Interviewer: Which surface does this nanobody cover on its target, the anti-sigma factor antagonist from Oceanotoga?

The target sequence is: MKCEYEQKLDNKVLLVKISGDFDVYFHKQIKDDLNTAIEREGSRYIILDFKNLNYIDSSGLGSLISLIKNTSSLSKKLCIISPKSNILKIFALTKLDQVLTIFKDYEEALKSYELN

The starting nanobody is: QVQLVESGGGSVQAGGSLRLSCAASGTTSSIYAMGWFRQAPGKEREGVAALRTNGLMSYYADSVKGRFTVSLDNAKNTVYLQMNSLKPEDTALYYCAASTNSRSLLSRPEDYNYWGQGTQVTVSA

Folding the sequences together gives this model.
């Protein structure tokens, strides 16, 4: 389980690449670190890159929901890009796809937010 | 108290590689983040790459992403910066830093309370 972040587009975008398994063993620490970045960085757009995320369990889903709520409470926008098909299936089965903003890739997210 | 000792700086031609090392000693159990910052003449100190000591979170400046890799050997309390495909624009004094603040931002020098002496990296065209 690894998380990398960088600021893009003159600090307008916080791009967070999450890889490995987002589960009961790692979800709290990743959530706490991401919340710190979301709260203290000036970026108004948070993009979670799930391209290399292999698995998410109920604890990871709970942390993801918490991140979305915290981001919204700060009047910031959060989306997910490039989730693998197994992750999309989990989102559909739990109906999280109805509340998540999901894009194919980084370019599509930028177009949707009119940041290109 | 934490002490940071850097090594590995030097001169290299563009396209070359260098590896910086920074050994931490003292009360290292209180360190939550370690990383590398750089300052070129006439410019502000900027974050290069940093990580949480729990191994789960890292940061890279956009200008170095894909070329530089930060890593930590927890057993040795040593952070490394592998710098590949070096460019003249990477010429700067590179500082190792550590933070004892669990709420620190990895990217912000203001959140780091221990600093090394700096090691010069010079990249010629």
């Amino acid at each position: 389980m690894k998380c990398e972040y960088e600021q893009k587009l003159d600090n307008k975008v916080l791009l967070v690449k999450i890889s490995g398994d987002f589960d009961v063993y790692f979800h709290k620490q990743i959530k706490d670190d991401l919340n710190t970045a979301i709260e203290r960085e000036g970026s108004r757009y948070i993009i979670l890159d799930f391209k290399n995320l292999n698995y998410i369990d109920s604890s990871g889903l709970g942390s993801l929901i918490s991140l979305i709520k915290n981001t919204s409470s700060l009047s910031k926008k959060l989306c997910i890009i490039s989730p693998k098909s197994n992750i999309l299936k989990i989102f559909a089965l739990t109906k999280l796809d109805q509340v998540l903003t999901i894009f194919k890739d980084y370019e599509e997210a930028l177009k949707s937010y009119e940041l290109n | 108290q934490v002490q940071l000792v850097e090594s590995g700086g030097g001169s290299v031609q563009a396209g070359g590689s260098l590896r910086l090392s920074c050994a931490a000693s003292g009360t290292t159990s209180s360190i939550y983040a370690m990383g590398w910052f750089r300052q070129a003449p006439g410019k502000e100190r900027e974050g290069v790459a940093a990580l949480r000591t729990n191994g789960l979170m890292s940061y890279y400046a956009d200008s170095v992403k894909g070329r530089f890799t930060v890593s930590l050997d927890n057993a040795k309390n040593t952070v490394y910066l592998q710098m590949n495909s070096l460019k003249p624009e990477d010429t700067a004094l590179y500082y190792c830093a550590a933070s004892t603040n669990s709420r620190s931002l990895l990217s912000r020098p203001e959140d780091y309370n221990y600093w090394g002496q700096g090691t010069q990296v010079t990249v010629s065209a």

Designer: It covers a strand near the target's N-terminus and a neighbouring helix. The binder's CDR2 runs along the strand around C3 and Y5, while CDR3 meets the helix from T36 to R40, and E41 just beyond. Numbering is sequential along each chain, with no antibody scheme. All structures and binding effects here are computed by a model, not measured in a laboratory.

Interviewer: With that design as the baseline, what do the binder mutations L56Y, S104G and S107L do?

Designer: The mutant is far less likely to bind, by the model. In the baseline, L56 rests against target F26 and Q29, S104 grazes the helix, and S107 hydrogen-bonds to target E41. Leucine cannot make that bond and tyrosine may crowd position 56, but no reliable pose emerges to check either idea.

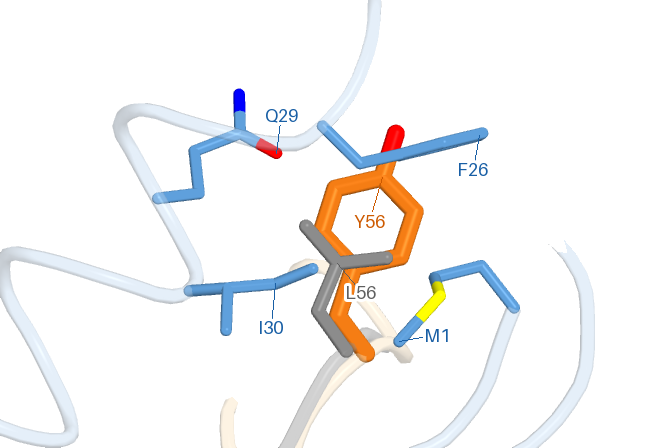
L56Y is shown near target M1, F26, Q29 and I30, with the old side chain gray, the new one orange and target residues blue. Here and below, any dashes link polar atoms that lie close in one sampled model; the discussion ignores those that don't recur across predictions.

Interviewer: What about N54L, R103K and L105K?

Designer: That is a much poorer predicted binder, with no dependable placement. N54 is peripheral, but R103 hydrogen-bonds to target T36 and pairs with E39, while L105 lies across T36, A37, R40 and E41. Lysine at 105 would put a positive charge beside target R40, a plausible penalty.

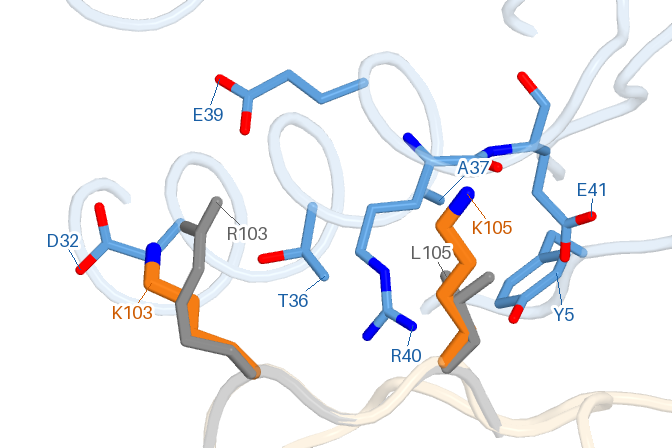
R103K and L105K are laid onto the earlier pose near target T36, A37, E39, R40 and E41.

Interviewer: And M57F with S99D?

Designer: The pair is predicted to diminish binding sharply. M57 sits between strand and helix, touching target C3, Y5, D33 and L34, whereas S99 has no lasting contact. The model cannot settle this complex, so either the rigid ring or the new charge could be responsible.

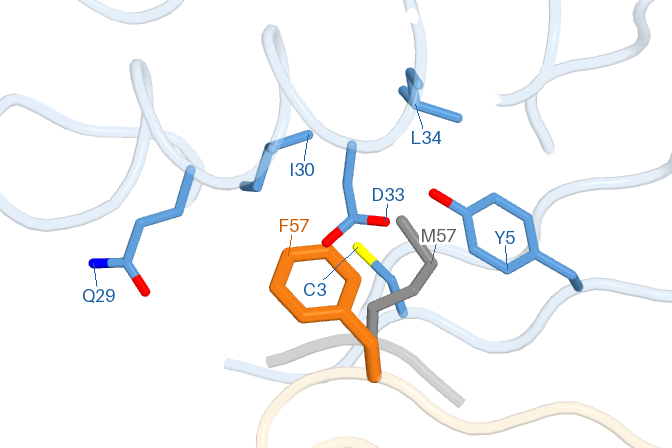
M57F is shown among target C3, Y5, Q29, I30, D33 and L34.

Interviewer: How does L56T, S58G and Y59T fare?

Designer: By the model, it is much less likely to bind, and its pose is uncertain. The baseline's L56 and S58 pair with the target strand through backbone hydrogen bonds, and Y59 leans on target Y5 and E6. Smaller side chains and a flexible glycine may loosen this stretch.

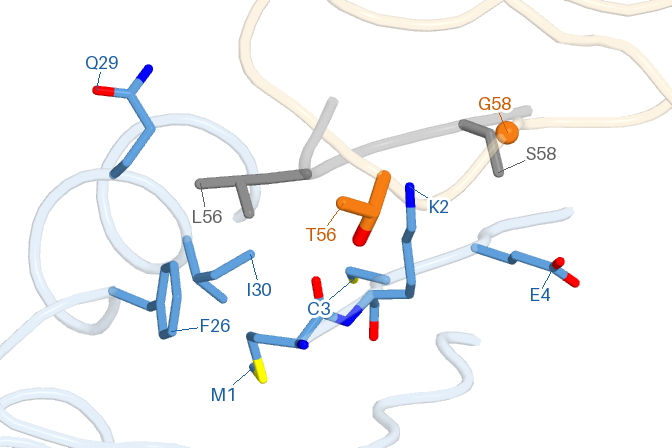
L56T and S58G are laid onto the earlier pose beside target K2, C3, E4 and F26.

Interviewer: What happens with L56I, M57F and D111N?

Designer: This is a better predicted binder, and it becomes the baseline. I56 keeps the backbone bond to target C3 and the contact with F26. F57 still touches C3, Y5 and D33, and reaches Q29 and I30 instead of L34. N111 hydrogen-bonds to target R40, replacing a salt bridge. Elsewhere, binder R108 gains a salt bridge to E41, while L106 loses its hold on Y5.

The ring plausibly fills the space between strand and helix well, though no mutation earns sole credit. Since phenylalanine is tolerated here, the earlier M57F setback may reflect S99D.

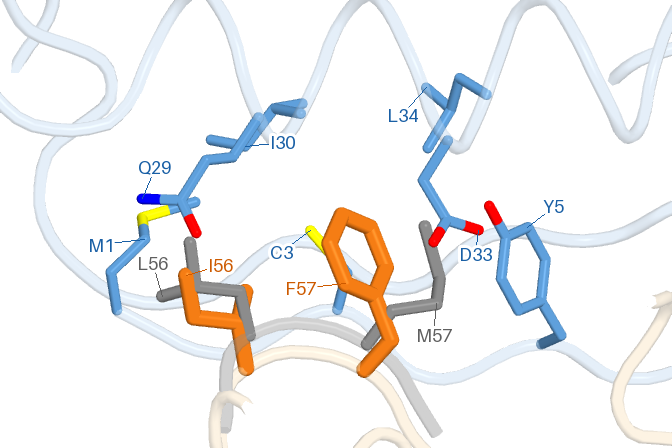
M57F and L56I are shown near target C3, Y5, Q29, I30, D33 and L34.

Interviewer: From that baseline, what about N54T, I56T and L105V?

Designer: Predicted binding diminishes greatly, and no convincing complex forms. N54 only brushes target Q29, but I56 covers F26 and L105 spans the helix end. Threonine and valine both offer less nonpolar surface, which may weaken the two patches together.

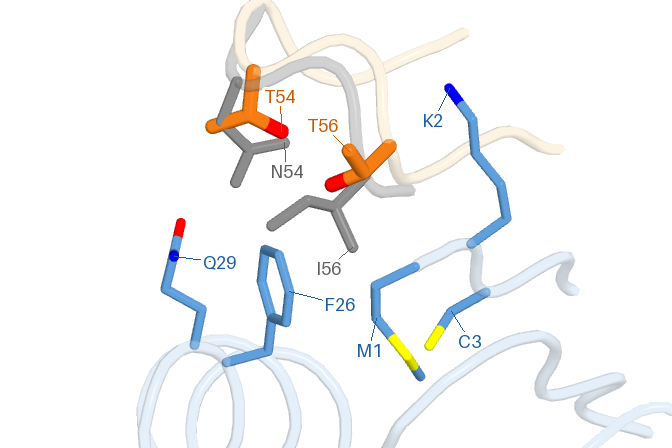
I56T and N54T are laid onto the earlier pose near target C3, F26 and Q29.

Interviewer: And S58I with S104E?

Designer: The model finds that mutant far less likely to bind. Baseline S58 bonds through its backbone to target C3 and Y5, and S104 skims R40. Isoleucine usually suits strands, and glutamate could attract R40, so with no trustworthy pose the loss goes unexplained.

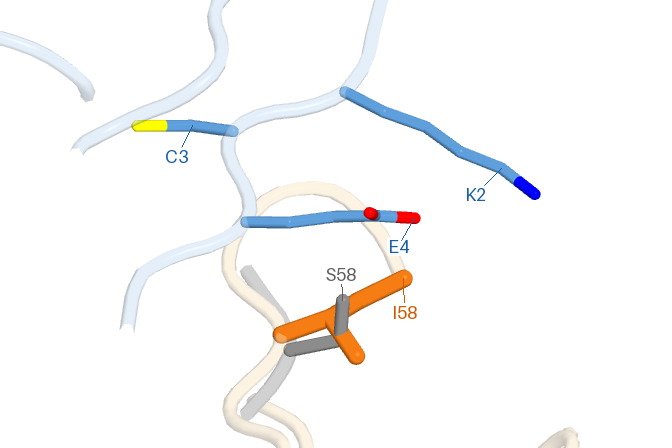
S58I is shown beside target K2, C3 and E4.

Interviewer: What does S58F with R108G give?

Designer: It gives a far poorer predicted binder. F58 keeps the backbone bonds and adds contact with target K2, although binder G55 loses its bond to K2. G108 gives up the salt bridge to target E41, and binder R103 loses its bond to T36. With the central strand pairing intact, a looser CDR3 is one possible cause.

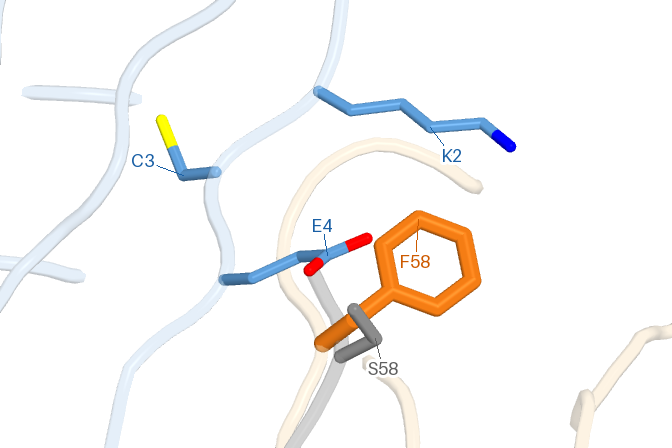
S58F is shown beside target K2, C3 and E4.

Interviewer: How about R52S, S99D and N101R?

Designer: Together they are predicted to diminish binding heavily, leaving the pose unresolved. R52 forms a salt bridge with target D33, which short, neutral serine cannot reproduce. Neither S99 nor N101 holds the target, so any effect from those positions may be indirect.

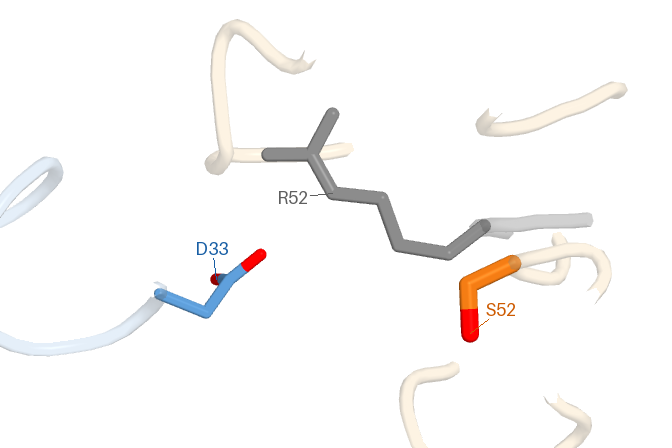
R52S is shown with target D33.

Interviewer: And S99A with N101R?

Designer: This too is a much poorer predicted binder, which the model cannot place reliably. Neither original residue makes a consistent target contact, so the interface offers no explanation. A change in the shape of CDR3 is conceivable.

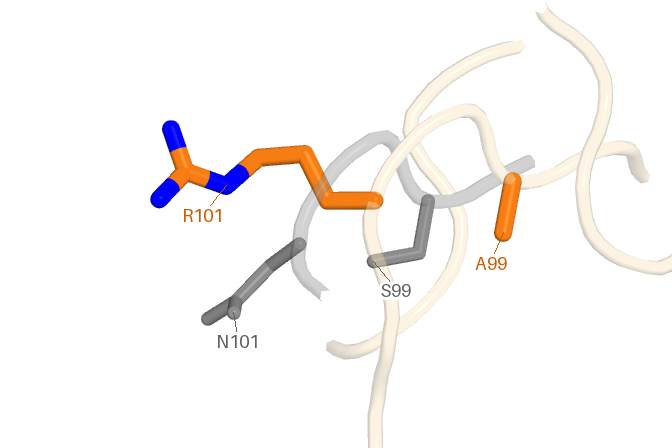
S99A and N101R are shown, with no target residue close enough to draw.

Interviewer: What follows from R103I and R108Q?

Designer: The mutant becomes far less likely to bind, by the model. I103 touches target R40 but lacks arginine's hydrogen bond to T36 and salt bridge to E39. Q108 only grazes R40, abandoning E41. Binder F57 also slips off Y5, and L105 off T36. Removing positive charge from this acidic patch probably costs more than the new contacts repay.

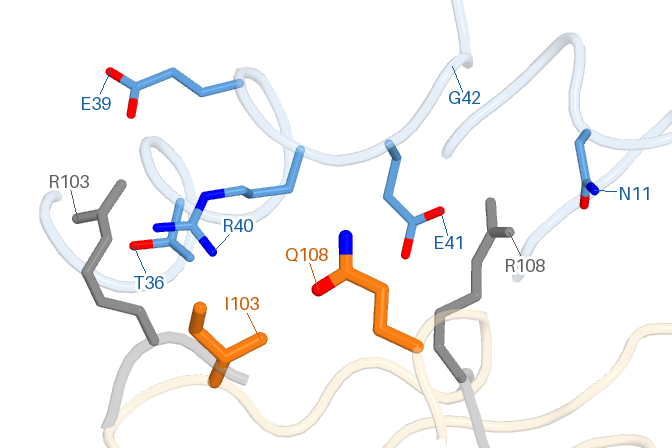
R103I and R108Q are shown near target T36, E39, R40 and E41.

Interviewer: What about R52K, G55I and Y59D?

Designer: Expected binding diminishes steeply, with no credible pose. Lysine keeps the charge R52 offers target D33, but changes its geometry. G55 makes a backbone bond to target K2, perhaps in a shape isoleucine resists. Aspartate removes the ring that Y59 sets against target Y5. Any of these could matter.

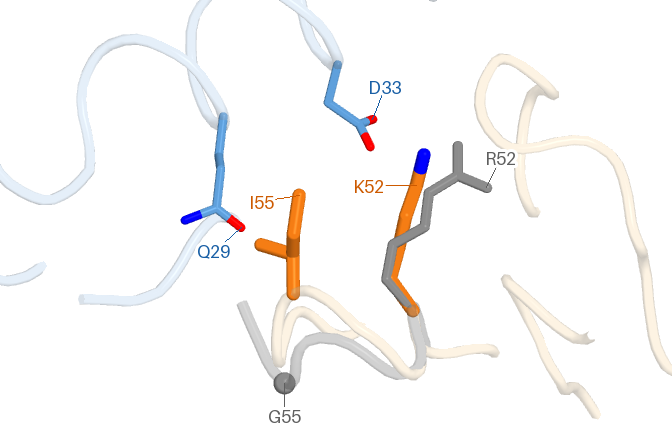
G55I and R52K are laid onto the earlier pose near target Q29 and D33.

Interviewer: And S58N, Y59L and R108N?

Designer: That combination is a far poorer predicted binder, and its position stays uncertain. It alters S58 in the strand pairing, removes the aromatic partner of target Y5 and drops the charge facing target E41. Both CDR2 and CDR3 may therefore lose their grip.

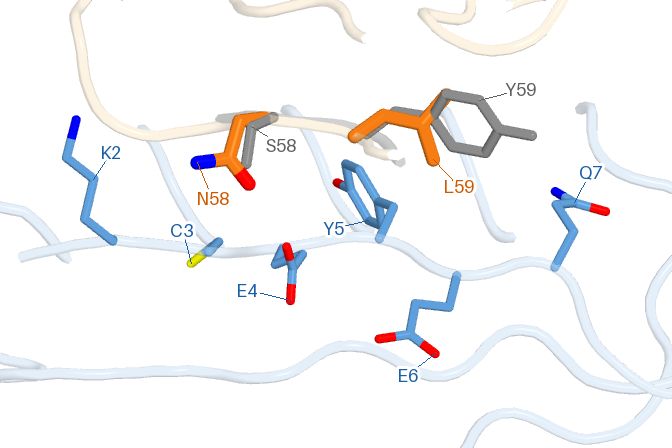
S58N and Y59L are shown along the target strand from K2 to Q7.

Interviewer: How does S58G, L105I and S107M turn out?

Designer: According to the model, it is much less likely to bind. The nanobody shifts: G58 keeps its backbone bond to target Y5 but loses C3, and binder I56 leaves C3 and F26. I105 moves from the helix to target N11, while M107 makes a backbone bond to Q7 instead of brushing E41. Glycine's flexibility or isoleucine's branching might unseat the original arrangement.

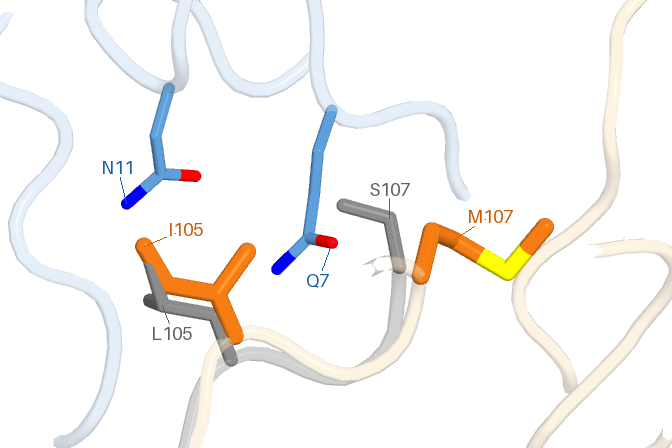
L105I and S107M are shown near target Q7 and N11, with the old binder laid onto the new pose.

Interviewer: What do F57L and R108F do?

Designer: They are predicted to diminish binding greatly, and the model finds no firm arrangement. Leucine is smaller than the ring touching target C3, Y5, Q29, I30 and D33, so it may leave a gap. Phenylalanine at 108 cannot form the salt bridge with target E41.

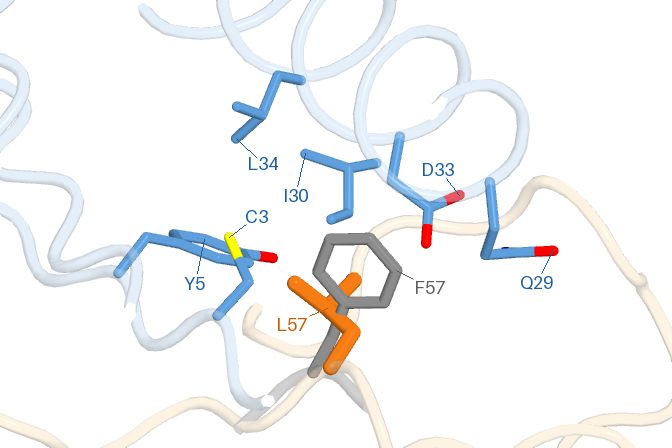
F57L is shown among target C3, Y5, Q29, I30, D33 and L34.

Interviewer: And Y32N with N101R?

Designer: The mutant is more likely to bind, by the model, and takes over as the baseline. Neither position, 32 in CDR1 or 101 in CDR3, holds the target before or after. Framework K65 gains a salt bridge to target E6, but poorer mutants gain that too, so contacts leave the improvement unexplained. N101R also appears in the unfavorable mutants that change S99, suggesting that its companions matter.

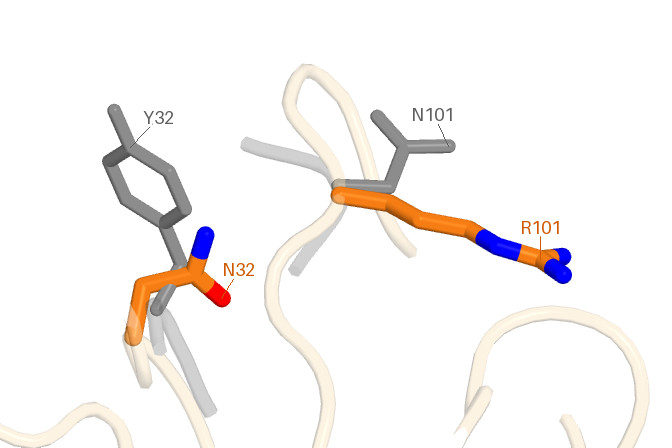
Y32N and N101R are shown, with no target residue near enough to draw.

Interviewer: On that baseline, what about S58R and L106E?

Designer: The result is a much poorer predicted binder, without a dependable pose. S58 pairs with the target strand, and L106 lightly touches target Y5. Arginine near target K2, or glutamate beside the Y5 ring, might be unwelcome, but their effects cannot be separated.

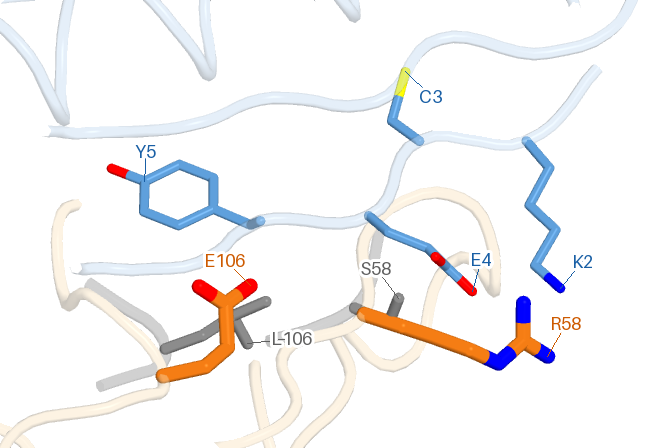
S58R and L106E are shown near target K2, C3, E4 and Y5.

Interviewer: And Y59S, R108H and N111S?

Designer: Predicted binding diminishes by a wide margin. S59 still touches target Y5, and S111 loses only a faint contact with R40. H108 trades the E41 salt bridge for a hydrogen bond to the R40 backbone. Binder S104 picks up E41, but R103 loses its links to E39 and R40, so weaker charge pairing is a plausible cause.

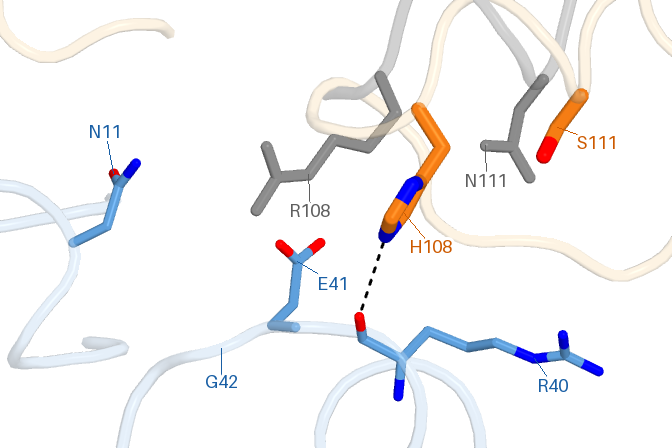
R108H and N111S are shown near target N11, R40, E41 and G42.

Interviewer: Which design comes out best overall?

Designer: The one carrying Y32N, L56I, M57F, N101R and D111N. It is a far better predicted binder than the start, with a confidently modelled interface.

Its sequence is: QVQLVESGGGSVQAGGSLRLSCAASGTTSSINAMGWFRQAPGKEREGVAALRTNGIFSYYADSVKGRFTVSLDNAKNTVYLQMNSLKPEDTALYYCAASTRSRSLLSRPENYNYWGQGTQVTVSA

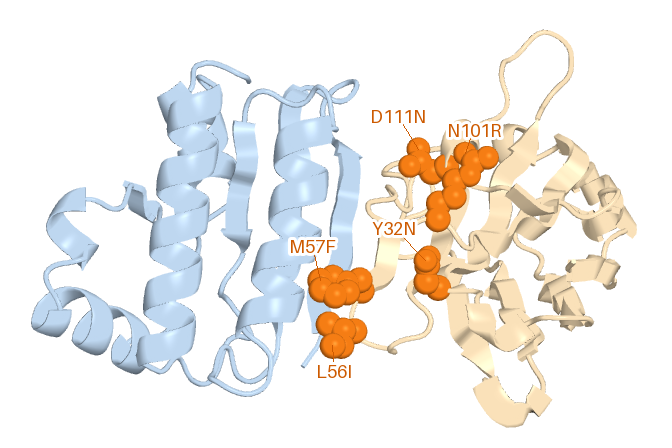
The whole final complex is shown with the target pale blue, the binder pale orange and side chains that differ from the start as orange spheres.

Interviewer: So what does this target want from a binder?

Designer: The predictions favor backbone pairing from binder positions 56, 58 and 60 to target C3 and Y5. They favor nonpolar side chains alongside it: isoleucine at 56 against F26, phenylalanine at 57 between strand and helix, and tyrosine at 59 against Y5. Leucine at 105 covers the helix end.

Around these, they favor complementary charges. Binder R52 meets target D33, R103 meets E39, and R108 meets E41, while framework D62 pairs with target K8, and K65 with E4 and E6.

They disfavor mutants that replace those arginines or L105, or that shrink the nonpolar side chains in CDR2. Every mutant changing S58 or S99 also fares much worse, although S99 has no lasting target contact. Because the mutations come in groups, these are patterns across combinations, and no single residue is proven essential.